Biochemist: The starting design is a nanobody against a HicB family antitoxin from a type II toxin-antitoxin system of Hyphomicrobiales.

Target: MSRIEWRQDHVAGVPLNRHVGFVGCIEVGSVAYDGSNRFWIWSTPLQEDAWGYGPTEQAARAALEFWLASWLENFRPFFQADGTPPA

Nanobody, numbered sequentially rather than by an antibody scheme: QVQLVESGGGLVQVGGSLRLSCVVSGSVPDNFPVGWYRQAPGKRREMVADILPNGNINYAGSVKGRFTISRDNAKKTSYLQMNNVKPEDTGVYYCRLLEGFGYWGQGTQVTVSS

Folding the sequences together gives this model.
Amino acid sequence: MSRIEWRQDHVAGVPLNRHVGFVGCIEVGSVAYDGSNRFWIWSTPLQEDAWGYGPTEQAARAALEFWLASWLENFRPFFQADGTPPA
Amino acid sequence: QVQLVESGGGLVQVGGSLRLSCVVSGSVPDNFPVGWYRQAPGKRREMVADILPNGNINYAGSVKGRFTISRDNAKKTSYLQMNNVKPEDTGVYYCRLLEGFGYWGQGTQVTVSS
């Protein structure tokens, strides 16, 4: 798994309880606090119905990472056995 | 790691009742938050009912008063009791674990006939 680089989201300079994850320049998902449930929600722009709750920010980040790893398996036939892209 | 299997779907007459079950297996938290969704032909999947992490229960307006969601933590099973069914309730019903990775069941068909 490529490492996800997390950046805290802001509105007009005010930090939010939302962190956006990137792999390089590509946004792969985000985690945001849901105050009414007192749980974090992860979601991703890669697939509309991919989201879930986690009891902590760390749990929500981990759930996104597991989801992304699973989603990337759809592309395994595209890559060579050593993990490199096609020639 | 987690599988959800819906059952109890089938043919039901307008005004009738049907109970759907969703058995969750694998590493499942106690008080697992769970949702029921449905998809009619040619339409998007829509929420029907859920039990959120805080324990609150929500219903879509179209089913409120007719459907009841419940959960048996010991059996790791969620139920959707469908009463007074209408033709618009026809569709494939899915359950979903709302915590973690976001696991879905395979769906069970409900068909409401006149």
């Amino acid at each position: 798994m490529s490492r996800i680089e997390w950046r805290q989201d802001h509105v007009a300079g005010v930090p939010l309880n939302r962190h956006v994850g990137f792999v390089g320049c590509i946004e792969v998902g985000s985690v945001a606090y849901d105050g009414s449930n007192r749980f974090w929600i992860w979601s991703t722009p890669l697939q509309e119905d991919a989201w879930g709750y986690g009891p902590t920010e760390q749990a929500a980040r981990a759930a996104l990472e597991f989801w992304l790893a699973s989603w990337l398996e759809n592309f395994r036939p595209f890559f060579q056995a050593d993990g490199t892209p096609p020639a | 790691q987690v599988q959800l299997v819906e059952s109890g779907g089938g043919l039901v007459q307008v005004g009738g009742s049907l109970r759907l079950s969703c058995v969750v297996s694998g590493s499942v938290p106690d008080n697992f938050p769970v949702g029921w969704y449905r998809q009619a032909p040619g339409k998007r999947r829509e929420m029907v009912a859920d039990i959120l992490p805080n324990g609150n229960i929500n219903y879509a307006g179209s089913v409120k008063g007719r459907f009841t969601i419940s959960r048996d933590n010991a059996k790791k099973t969620s139920y959707l009791q469908m009463n007074n069914v209408k033709p618009e309730d026809t569709g494939v019903y899915y359950c979903r674990l709302l915590e973690g990775f976001g696991y879905w069941g395979q769906g069970t068909q409900v068909t409401v006939s006149s």

How does it sit?

Structural biologist: All structures and outcomes here are computed, not measured. In CDR3, Leu98 and Gly100 pair backbones with target Tyr53, Arg96 and Leu98 lie against target Trp51, and Phe101 rests on target Phe66, Trp67 and Ser70. CDR2 meets target Ser36, Asn37, Phe39 and Tyr53, while framework Arg44 forms a salt bridge with target Glu48.

Biochemist: What does Arg96Lys + Leu98Met do to the nanobody?

Structural biologist: Predicted affinity is lower. Arginine hydrogen-bonds to the backbones of target Asp49 and Trp51; lysine reaches only Trp51. Met98 adds packing against target Tyr53, and binder Arg45 and Trp104 engage Asp49, apparently without compensating. The start remains the working design.

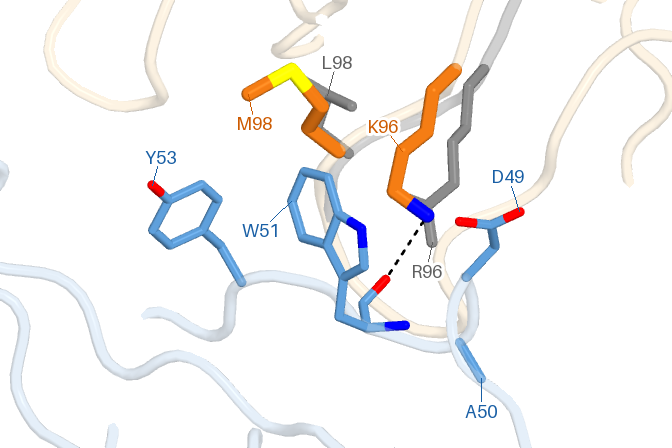
Arg96Lys + Leu98Met near target Asp49, Trp51 and Tyr53, with old side chains gray, new ones orange and target residues blue. Here and below, any dashes link polar atoms that lie close in one sampled model; the text goes by what most predictions agree on, which may be fewer bonds.

Biochemist: And Leu52Arg + Phe101Tyr?

Structural biologist: This variant has higher predicted affinity and becomes the working design. Position 52 moves from target Asn37 to Tyr53, whose ring may suit arginine's flat, charged end. Tyr101 keeps target Phe66 and Trp67, trading Ser70 for Ala63, while Arg96 loses its bond to target Asp49. Neither swap can be credited alone.

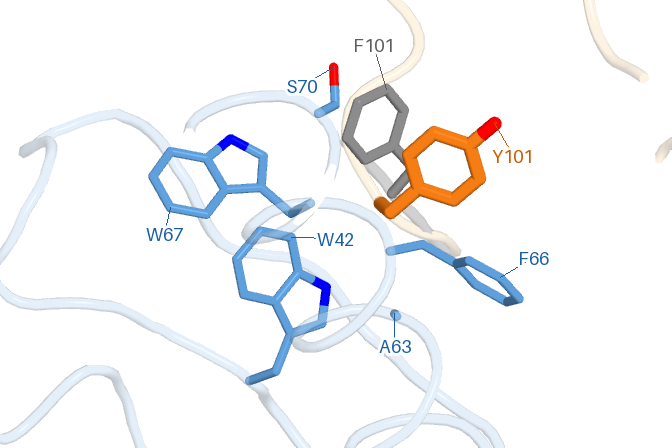
Phe101Tyr beside target Ala63, Phe66, Trp67 and Ser70.

Biochemist: What about Pro53Ser + Glu99Tyr?

Structural biologist: Predicted affinity is far lower, with no reliable placement. Pro53 nestles against target Asn37, Phe39 and Tyr53, whereas Glu99 only grazes the target. Losing proline's packing is a plausible cause, though the bulky tyrosine may contribute.

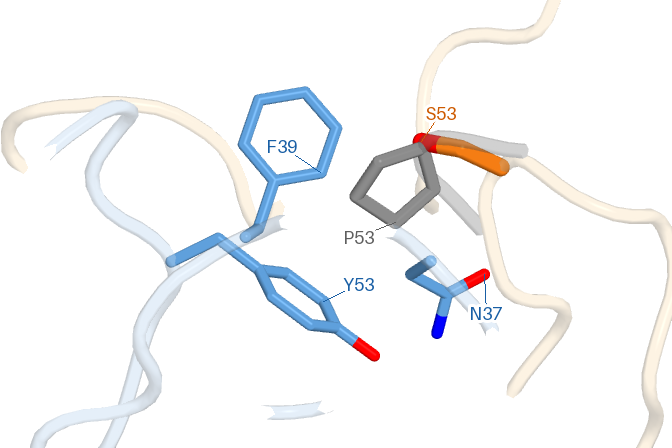
Pro53Ser beside target Asn37, Phe39 and Tyr53.

Biochemist: Leu98Asp + Gly100Arg?

Structural biologist: Much lower predicted affinity, and the pose is uncertain. Leu98 covers target Trp51 and Tyr53, and Gly100's backbone bonds to target Trp42 and Tyr53. Aspartate would put charge against aromatic rings, and arginine could crowd the backbone pairing.

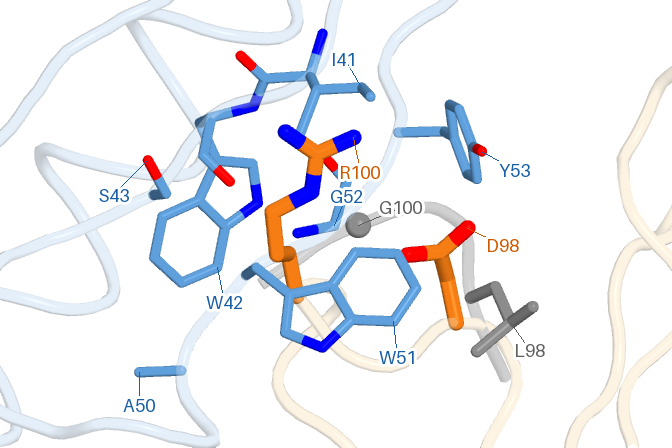
Leu98Asp + Gly100Arg overlaid on the earlier pose, near target Trp42, Trp51 and Tyr53.

Biochemist: How does Asn54Asp fare?

Structural biologist: Its predicted affinity is far lower. Asn54 hydrogen-bonds to target Asn37 and the Ser36 backbone; aspartate retains only packing against Asn37. Its shape is similar, but it is charged and its side chain cannot donate hydrogen bonds, which may unravel the network.

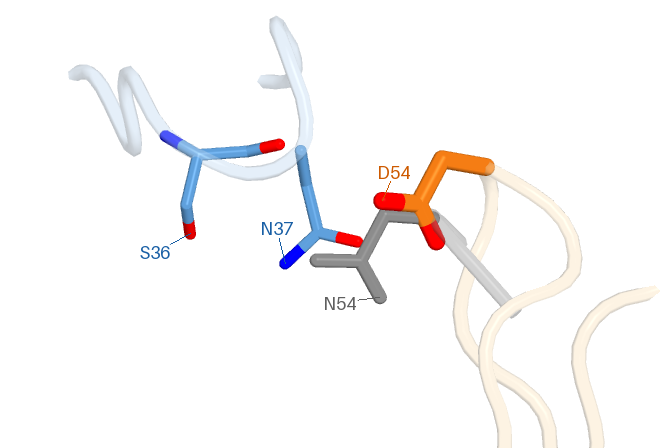
Asn54Asp beside target Ser36 and Asn37.

Biochemist: And Leu98Phe + Gly100Ser?

Structural biologist: Predicted affinity drops sharply, leaving no dependable pose. Phenylalanine stays hydrophobic but may not fit leucine's place against target Trp51 and Tyr53. Serine adds a side chain where the backbones approach closely.

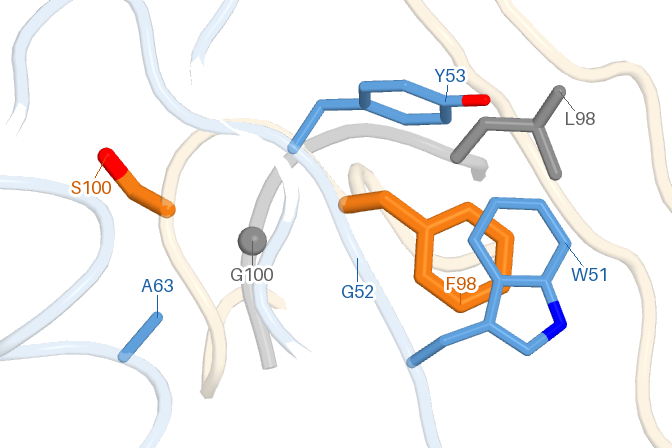
Leu98Phe + Gly100Ser near target Trp51, Gly52 and Tyr53.

Biochemist: What happens with Pro53Lys + Asn54Gln?

Structural biologist: The variant is far lower in predicted affinity and cannot be placed reliably. Flexible lysine replaces the compact ring against target Phe39, and glutamine's extra length may misalign the bonds to target Ser36 and Asn37.

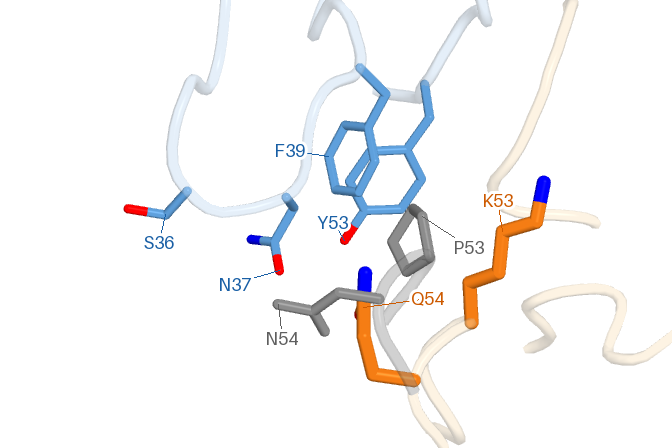
Pro53Lys + Asn54Gln near target Ser36, Asn37, Phe39 and Tyr53.

Biochemist: Pro53Met?

Structural biologist: Predicted affinity is much lower, without a trustworthy pose. This isolates position 53: hydrophobicity seems insufficient against target Phe39 and Tyr53. Proline's shape, or its restraint on the loop, probably matters.

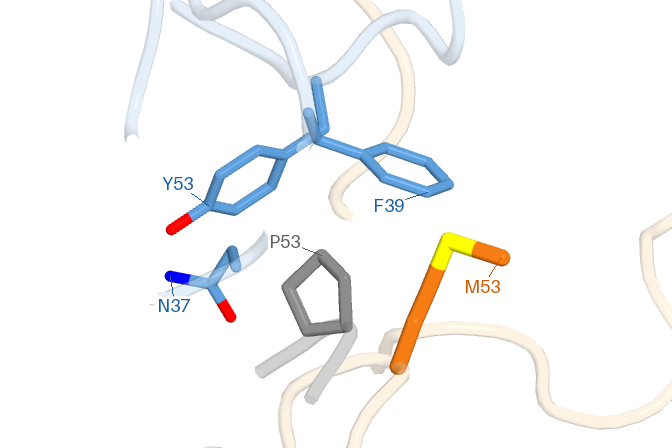
Pro53Met overlaid on the earlier pose, near target Asn37, Phe39 and Tyr53.

Biochemist: What of Arg96Gly + Gly100Ser?

Structural biologist: It gives far lower predicted affinity and no clear docking. Glycine removes the side chain that lies on target Trp51 and bonds to its backbone, while serine may disturb the pairing with target Tyr53.

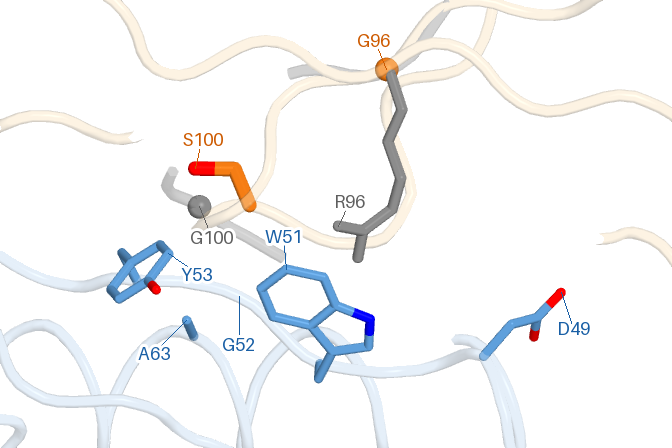
Arg96Gly + Gly100Ser overlaid on the earlier pose, near target Asp49, Trp51 and Tyr53.

Biochemist: And Gly100Tyr?

Structural biologist: That swap alone makes predicted affinity far lower and the pose unreliable. Glycine's small size and backbone freedom probably permit its bonds to target Trp42 and Tyr53, where a large ring may not fit.

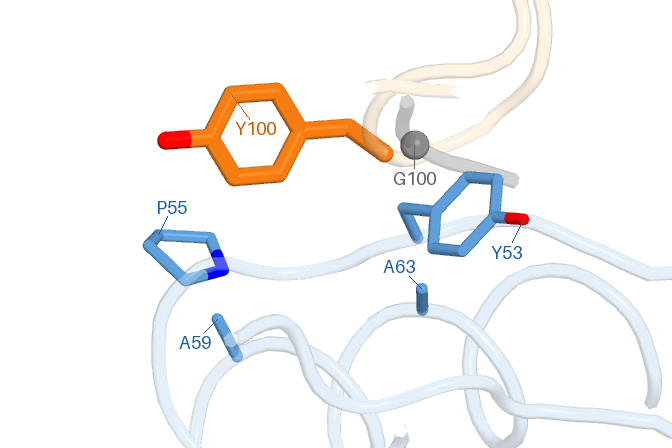
Gly100Tyr near target Tyr53, Pro55 and Ala63.

Biochemist: Asn54Asp + Gly100Val?

Structural biologist: Predicted affinity is much lower, with the placement unresolved. Aspartate is already costly alone at the target's Ser36–Asn37 loop, so any extra harm from branched valine near target Tyr53 cannot be separated out.

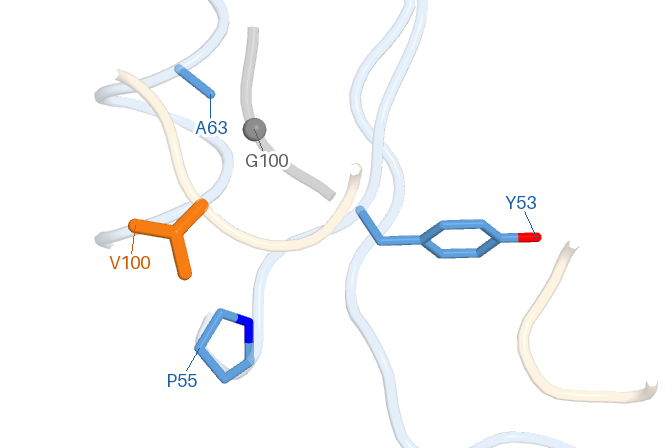
Gly100Val near target Tyr53, Pro55 and Ala63.

Biochemist: How about Pro53Gly + Arg96Lys?

Structural biologist: Far lower predicted affinity, and no convincing pose. Glycine gives up proline's rigidity and its surface against target Phe39. Lysine preserves the charge but lacks arginine's flat group, which may suit target Trp51.

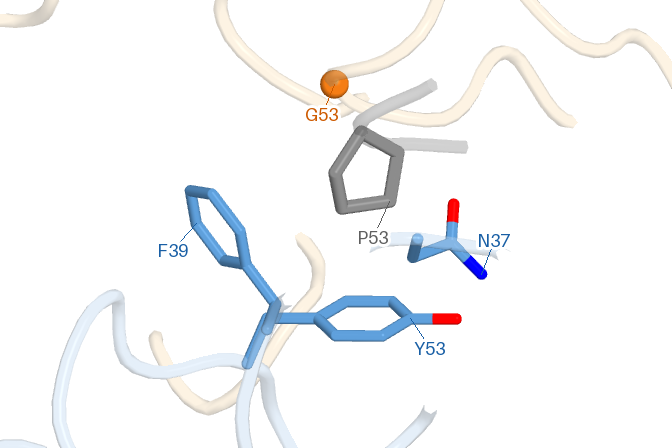
Pro53Gly overlaid on the earlier pose, near target Asn37, Phe39 and Tyr53.

Biochemist: And Leu98Arg + Tyr101Ile?

Structural biologist: Predicted affinity falls steeply, and the binding geometry is uncertain. Arginine brings length and charge to leucine's place on target Trp51 and Tyr53. Isoleucine removes the ring facing the target helix, but its own effect is unknown.

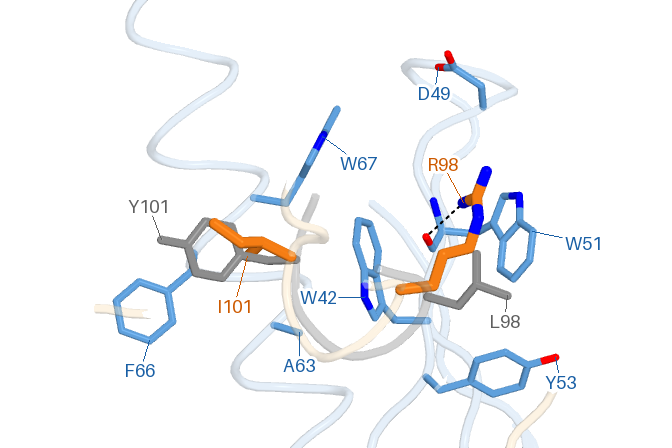
Leu98Arg + Tyr101Ile near target Trp51, Tyr53, Phe66 and Trp67.

Biochemist: What does Tyr101Val do?

Structural biologist: Predicted affinity is higher, so Val101 joins Arg52 in the working design. Valine touches target Ala63, Phe66 and Trp67 just as tyrosine does, so the contacts don't explain the gain. A compact nonpolar group may simply fit more comfortably.

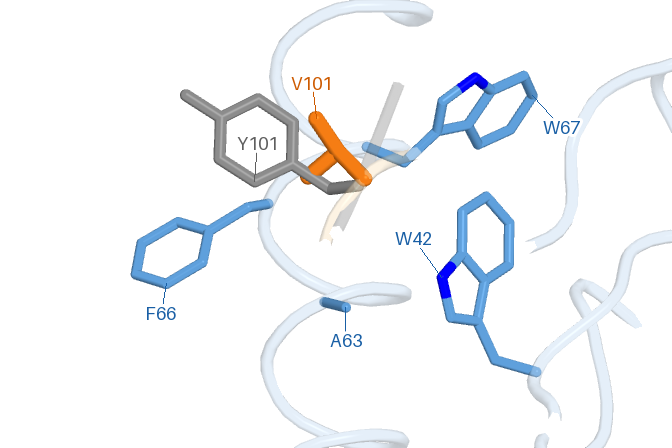
Tyr101Val beside target Ala63, Phe66 and Trp67.

Biochemist: Arg52Asp?

Structural biologist: The charge reversal gives far lower predicted affinity. Arg52 now hydrogen-bonds to target Tyr53; aspartate merely rests against it. The loop seems to shift: Pro53 leaves target Asn37, while Asn54 loses target Ser36 and rearranges its bonds to Asn37. New packing of binder Pro33 on Tyr53 apparently cannot compensate.

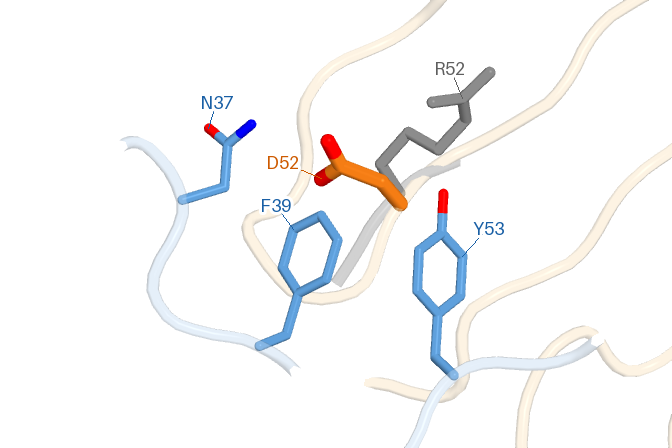
Arg52Asp near target Asn37, Phe39 and Tyr53.

Biochemist: And Val101Asp?

Structural biologist: Predicted affinity is much lower, with no credible pose. Aspartate is about valine's size, so the likely problem is burying charge against nonpolar target Ala63, Phe66 and Trp67.

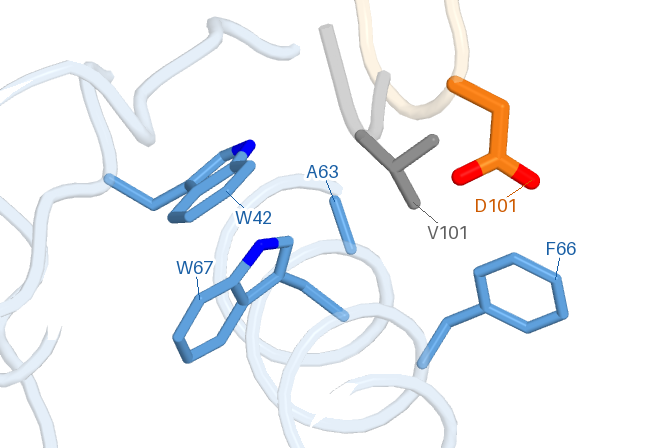
Val101Asp beside target Ala63, Phe66 and Trp67.

Biochemist: What about Gly100Glu + Val101Phe?

Structural biologist: This variant has far lower predicted affinity and no settled placement. Phenylalanine fits against the target helix in the starting design, so I suspect glutamate disrupts the bonds to target Trp42 and Tyr53, though the pair cannot establish that.

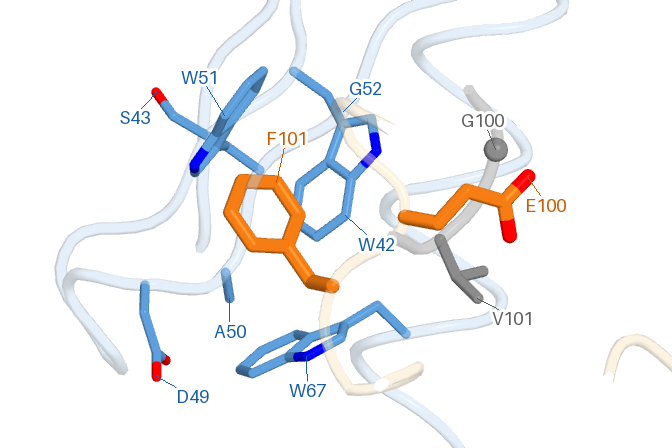
Gly100Glu + Val101Phe overlaid on the earlier pose, near target Trp42, Trp51 and Trp67.

Biochemist: How does Asn54Ser fare?

Structural biologist: Predicted affinity is about unchanged, and the working design keeps asparagine. Serine loses the bond to target Ser36 but preserves packing and hydrogen bonds with Asn37. Compared with aspartate's result, this suggests the Asn37 bonds or neutrality matter more.

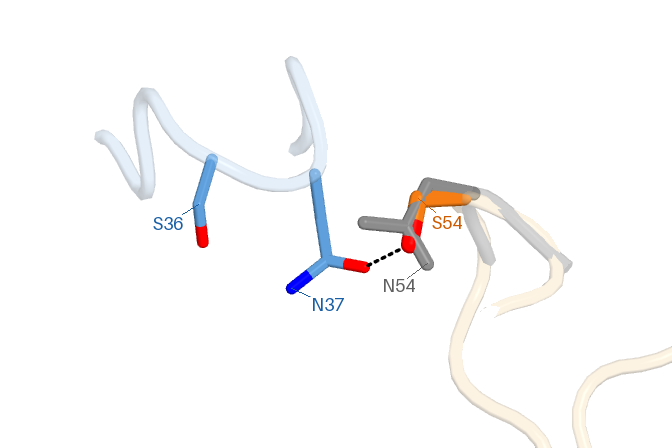
Asn54Ser beside target Ser36 and Asn37.

Biochemist: Which design comes out best overall?

Structural biologist: The one carrying Leu52Arg + Phe101Val. Its predicted affinity is far higher than the start's, with moderate confidence in the modelled interface.

Its sequence: QVQLVESGGGLVQVGGSLRLSCVVSGSVPDNFPVGWYRQAPGKRREMVADIRPNGNINYAGSVKGRFTISRDNAKKTSYLQMNNVKPEDTGVYYCRLLEGVGYWGQGTQVTVSS

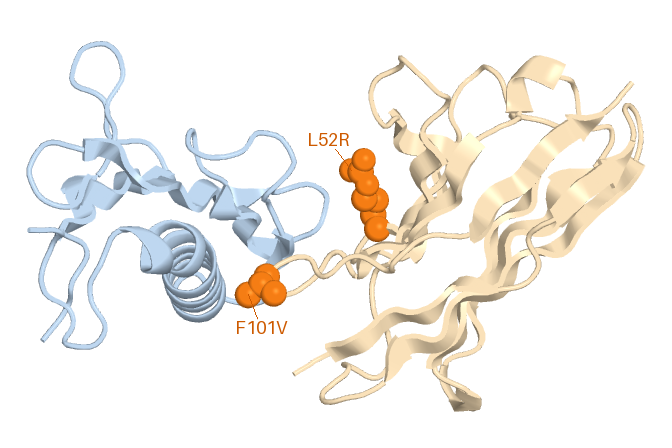
The final complex, with the target pale blue, the binder pale orange, and the Leu52Arg and Phe101Val side chains as orange spheres.

Biochemist: So what does this target want from a binder?

Structural biologist: The predictions favor a CDR3 that pairs backbones with target Tyr53, with glycine at 100 and a compact hydrophobic residue at 101 against the helix. Arg96 and Leu98 cover target Trp51 and look worth keeping, though they change only in paired swaps; Arg44's salt bridge is untested. In CDR2, they favor arginine at 52 against target Tyr53, proline at 53, and a small, neutral hydrogen-bonding residue at 54 for target Asn37. They argue against aspartate at 52, 54 or 101, bulk at 100, and replacing Pro53.